Mutating a nanobody against an ACT domain protein

The target was an ACT domain-containing protein from Peptoclostridium, possibly just one domain of it: MERMLSLKVESGMETLLRVVGVLRRKEFDIKNLQMDFSQCGGSSLLITLNDSEKQGLKQAIKQMEKLVDVYEITEFKGEN

The starting binder was a nanobody of 123 residues, numbered here sequentially rather than by an antibody scheme: QVQLQESGGGLVQAGSSLRLACAATGSILSILEMGWYRQAPGKQRGMVAIIELFGDIDYADSVKGRFTISRDNAKNTVYLQMNSLKPEDTATYYCHAQVLIEVRGTITMYDYWGQGTQVTVSS

The site combined a helical face of the target, bearing Met13, Leu16, Leu17, Val20, Gly21 and Arg24, with a stretch of mostly strand from Ile30 to Phe37. The binder's CDR1 and CDR2 loops met the helix, where its Glu33 formed a salt bridge with Arg24, while CDR3 ran along the strand, making backbone hydrogen bonds. All structures and outcomes here were computed, and none was tested experimentally. Each round mutated the best design so far, the baseline.

We begin in CDR2, with aspartate 56 to histidine. The variant was predicted to bind as strongly as the baseline. Neither side chain held a steady contact with the target. The binder's Glu52 gained a salt bridge to the target's Arg24, but with no net benefit, and Asp56 stayed.

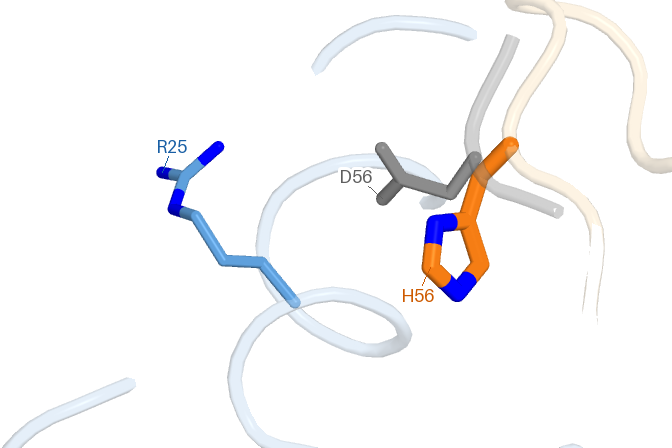
Aspartate 56 to histidine near Arg25, with the old side chain gray, the new one orange and target residues blue. Here and below, any dashes link polar atoms that lie close in one sampled model; the description keeps to bonds found in a majority of the models.

The next round paired glutamate 52 to aspartate, in CDR2, with glutamate 102 to glutamine, in CDR3. Predicted binding was judged better, and both were kept. Glu52 had only grazed the target's Arg24, whereas the shorter Asp52 lay against it and formed a salt bridge. Gln102 loosened the contact Glu102 had made with the target's Phe37. A better-placed negative charge is a plausible explanation, but neither mutation was tried alone.

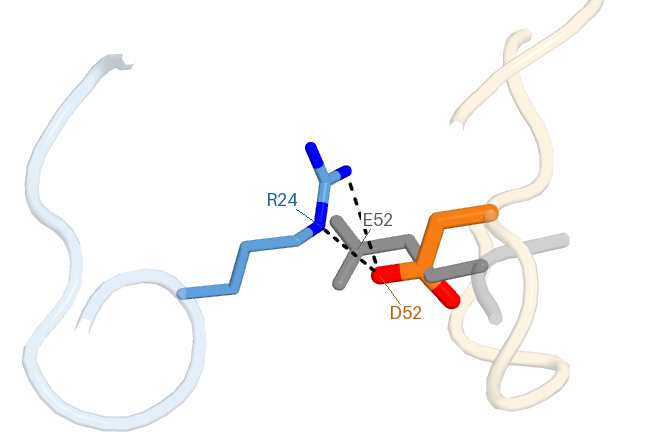
Glutamate 52 to aspartate, with the target's Arg24.

Then came aspartate 56 to tyrosine, which looked like an upgrade in silico and joined the baseline. Like aspartate, tyrosine made no steady target contact. The nearby Phe54 gained contact with the target's Val20, while Ile107 in CDR3 lost the target's Leu16. Any benefit may have been indirect, and the contacts did not settle it.

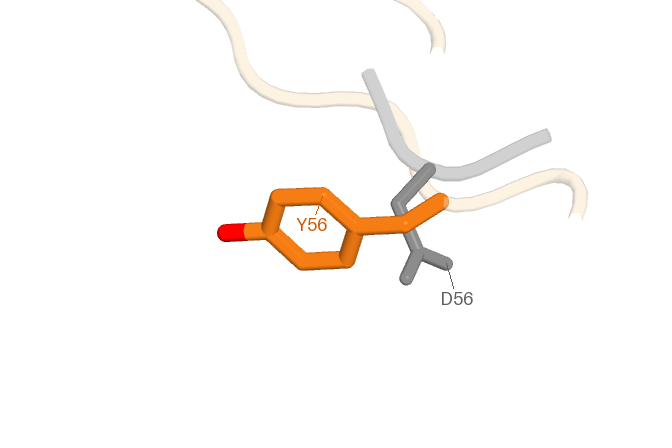
Aspartate 56 to tyrosine, with no target residue close enough to draw.

In CDR1, leucine 32 to isoleucine produced equivalent predicted binding. Leucine had brushed the target's Leu17 and Arg24. Isoleucine sat more firmly against Arg24, but the binder's Leu53 lost contact with Leu17. The changes may have cancelled, and Leu32 remained.

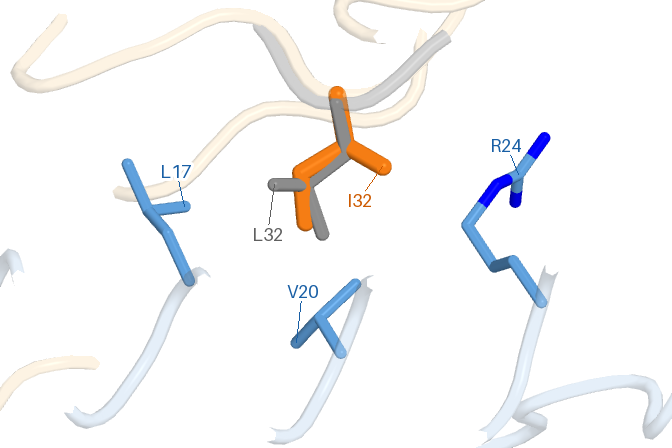
Leucine 32 to isoleucine, with the target's Leu17, Val20 and Arg24.

Between the baseline and a variant with isoleucine 107 to methionine, the better predicted binder was the baseline, by far. Methionine kept this CDR3 position's backbone hydrogen bond to the target's Met35 and its contacts with Met35 and Phe37, and even reached Met13. The contacts therefore did not explain the drop. Perhaps a compact, beta-branched residue supported the strand pairing better than a long, flexible one.

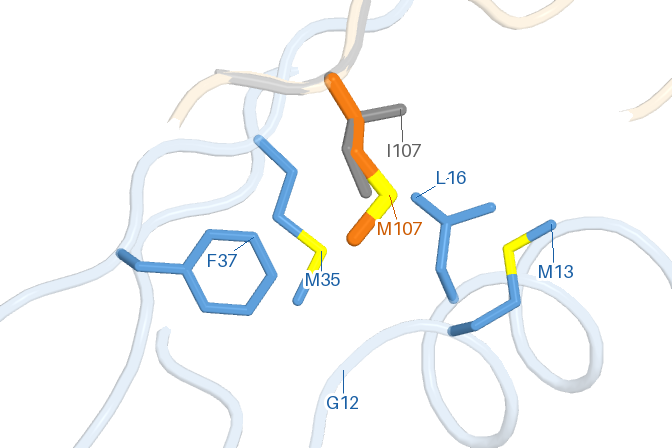
Isoleucine 107 to methionine, with the target's Met13, Leu16, Met35 and Phe37.

When its neighbour was mutated, threonine 108 to aspartate, predicted binding went down. Threonine had lightly touched the target's Leu33 and Gln34. Aspartate hydrogen-bonded to Gln34, but the binder's Thr106 lost both its contact with Gln34 and its hydrogen bond to the target's Asp36. The new bond apparently came at the expense of existing ones, so Thr108 stayed.

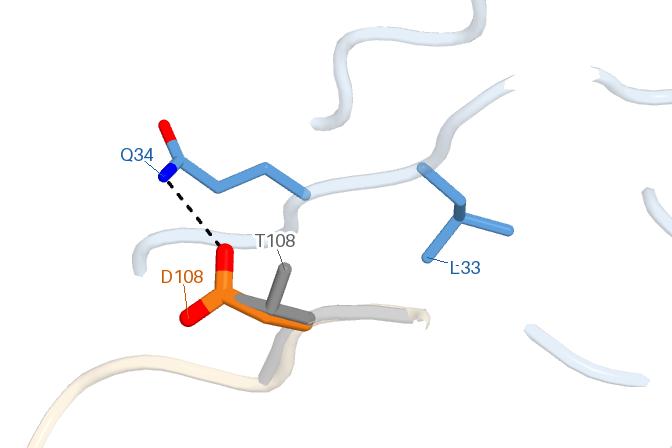
Threonine 108 to aspartate, with the target's Leu33 and Gln34.

Back in CDR2, the phenylalanine 54 to methionine variant was predicted to bind less strongly than the baseline, and was dropped. The ring had covered the target's Val20, Gly21 and Arg24. Methionine merely skimmed Arg25, and the salt bridge from the binder's Asp52 disappeared. Glycine leaves an open patch on a helix, which a flat ring probably filled well while helping to position Arg24.

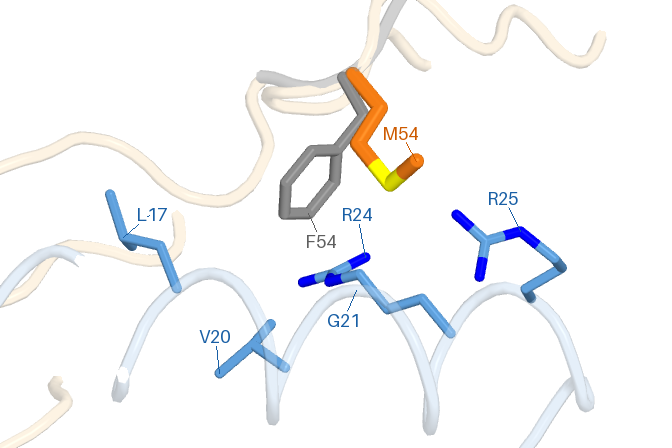
Phenylalanine 54 to methionine, with the target's Val20, Gly21, Arg24 and Arg25.

Serine 30 to aspartate, in CDR1, was judged equivalent in predicted binding. Aspartate made fuller contact with the target's Met13 than serine had, but a carboxylate presumably gained little from a nonpolar partner. The baseline kept serine.

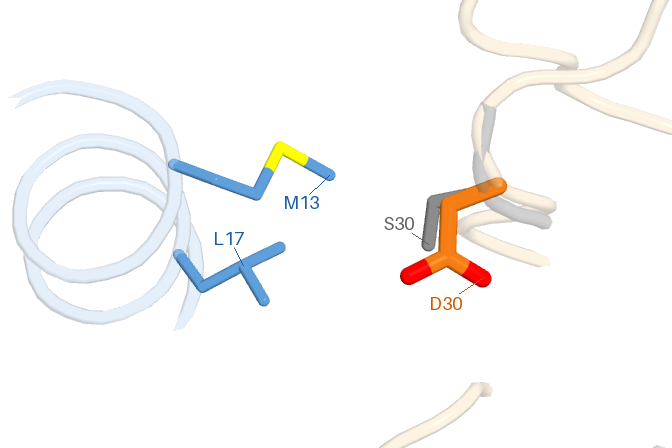
Serine 30 to aspartate, with the target's Met13 and Leu17.

Two CDR3 mutations followed together, glutamine 98 to glutamate and methionine 109 to valine, and in silico they looked like a large downgrade. In the baseline model, Gln98 hydrogen-bonded to the target's Arg24, while Met109 lay against the target's Ile30 and Leu33 and paired with the latter's backbone. The variant could not be placed reliably on the target, so there were no new contacts to read. The added charge, the shorter side chain or both could have been responsible, and neither was kept.

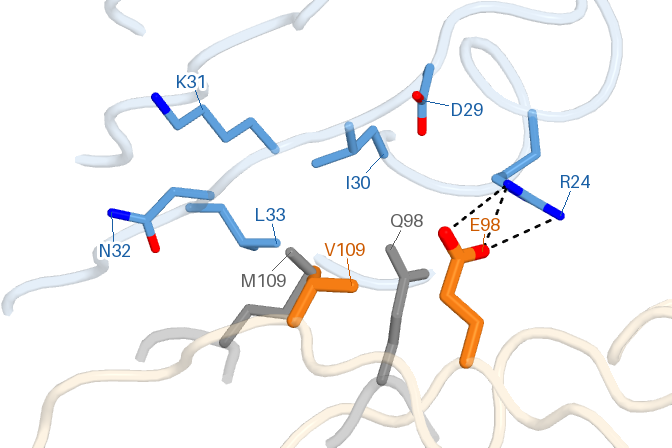
Glutamine 98 to glutamate and methionine 109 to valine, with the target's Arg24, Ile30 and Leu33.

In CDR1, glutamate 33 to leucine produced tighter predicted binding and entered the baseline. That exchanged a salt bridge with the target's Arg24 for only a light touch. However, the binder's Tyr56 now met the target's Glu27, Gln98 hydrogen-bonded to the backbone of the target's Ile30, and Ile107 traded side-chain contact with Met35 for Leu16. With Asp52 already serving Arg24, a second acid may have cost more to strip of water than it returned.

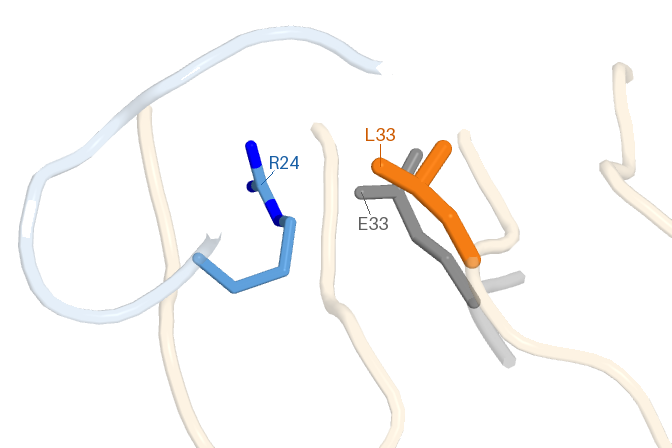
Glutamate 33 to leucine, with the target's Arg24.

Of the new baseline and a variant with leucine 100 to tryptophan, neither was the better predicted binder. Leucine, in CDR3, had rested on the target's Met13, and tryptophan spread further, across its Leu16, Leu17, Val20 and Leu33. The hydrophobic patch evidently had room, but the extra contact brought no computed gain, and Leu100 stayed.

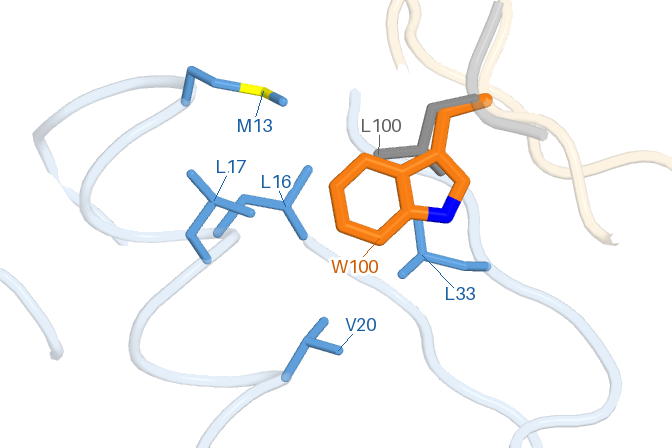
Leucine 100 to tryptophan, with the target's Met13, Leu16, Leu17, Val20 and Leu33.

With threonine 108 to valine, predicted binding stayed put, and so did the baseline. Both side chains just brushed the target's Leu33 and Gln34, with small shifts in the neighbours' contacts. The hydroxyl thus seemed dispensable. Valine shares threonine's branched, uncharged character, which may be why it was tolerated where aspartate was not.

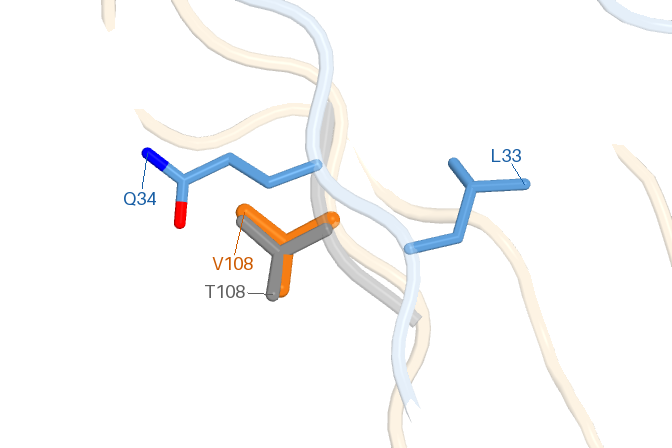
Threonine 108 to valine, with the target's Leu33 and Gln34.

Next, aspartate 52 to glutamate and glutamine 102 to glutamate restored two starting residues. This variant was predicted to bind far less strongly, and was discarded. Glu52 still formed a salt bridge with the target's Arg24, and position 102 still only grazed Phe37. But the binder's Phe54 lost the target's Val20 and Arg24, and Tyr56 lost Glu27. The longer acid may have pushed CDR2 out of place, although the charge restored at 102 could also have contributed.

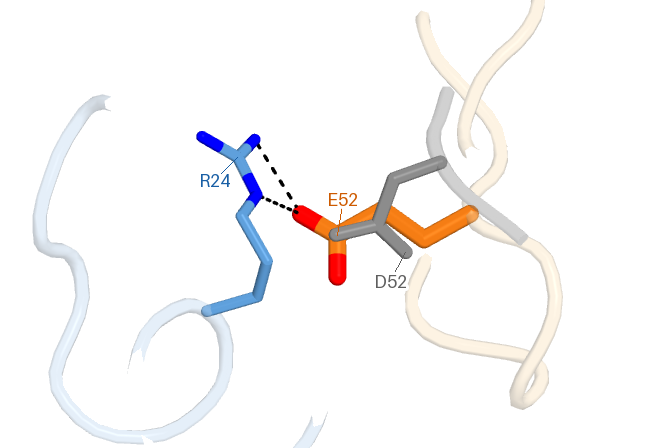
Aspartate 52 to glutamate, with the target's Arg24.

Aspartate 52 to arginine, on its own, was judged far worse in predicted binding, and Asp52 stayed. The model found no dependable binding arrangement. Replacing the acidic partner of the target's Arg24 with a bulky positive residue probably turned attraction into repulsion.

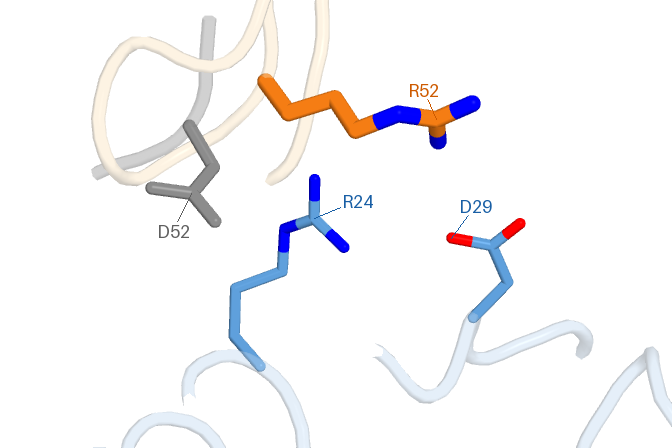
Aspartate 52 to arginine, with the target's Arg24 and Asp29.

Tyrosine 56 to asparagine looked like a wash in silico, leaving tyrosine in place. Asparagine gave up the contact with the target's Glu27 and lightly touched Arg24 and Arg25. So the ring did not seem essential in this background, despite its earlier gain.

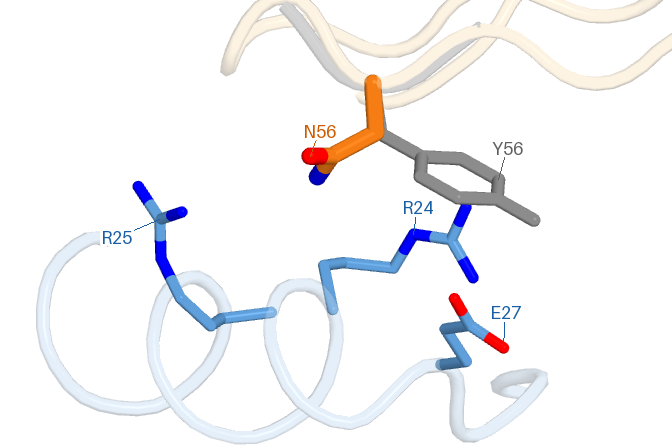
Tyrosine 56 to asparagine, with the target's Arg24, Arg25 and Glu27.

In CDR3, valine 103 to isoleucine produced equivalent predicted binding and was not adopted. Neither residue made steady contact with the target, so the extra carbon probably had nothing to engage.

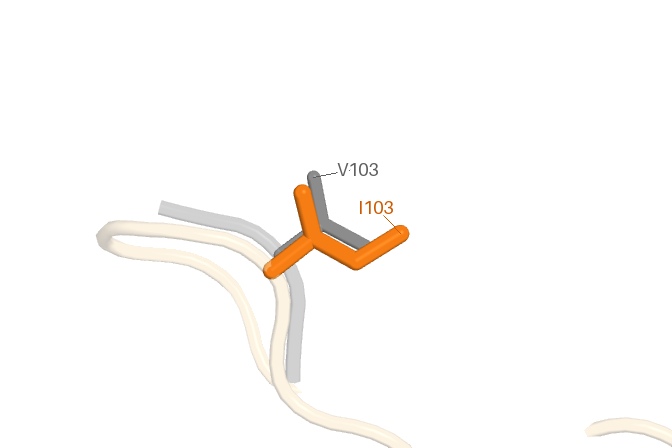
Valine 103 to isoleucine, with no target residue near enough to show.

The best design overall carried glutamate 33 to leucine, glutamate 52 to aspartate, aspartate 56 to tyrosine and glutamate 102 to glutamine. It was predicted to bind far better than the start, with a confidently modelled interface. Its sequence was: QVQLQESGGGLVQAGSSLRLACAATGSILSILLMGWYRQAPGKQRGMVAIIDLFGYIDYADSVKGRFTISRDNAKNTVYLQMNSLKPEDTATYYCHAQVLIQVRGTITMYDYWGQGTQVTVSS

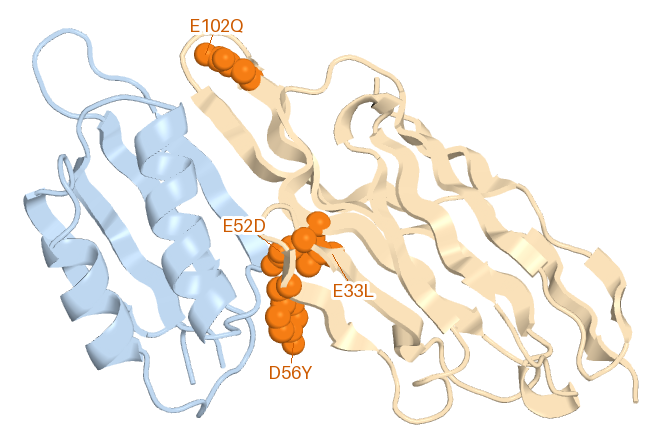
The final complex, with the target pale blue, the binder pale orange and the mutated side chains as orange spheres.

So what did this target want? At its helix, the predictions favored an acid at binder position 52 facing Arg24, with aspartate in the best design, and an aromatic ring at 54 over Val20 and Gly21. They preferred leucine to a second acid at 33, while the binder's Leu29, Leu32 and Leu100 covered the nonpolar surface around Met13 and Val20.

Along the target's strand, the favored design paired the backbone of binder residues 105, 107 and 109 with the target's Phe37, Met35 and Leu33. It used Thr106 to hydrogen-bond with Asp36, a compact hydrophobic isoleucine at 107 and an uncharged, branched residue at 108, and it retained Gln98 and Met109. The predictions argued against arginine at 52, methionine at 54 or 107, aspartate at 108, and the pairings of Glu98 with Val109 and Glu52 with Glu102. Extra contact alone, as at 30 and 100, brought no predicted benefit.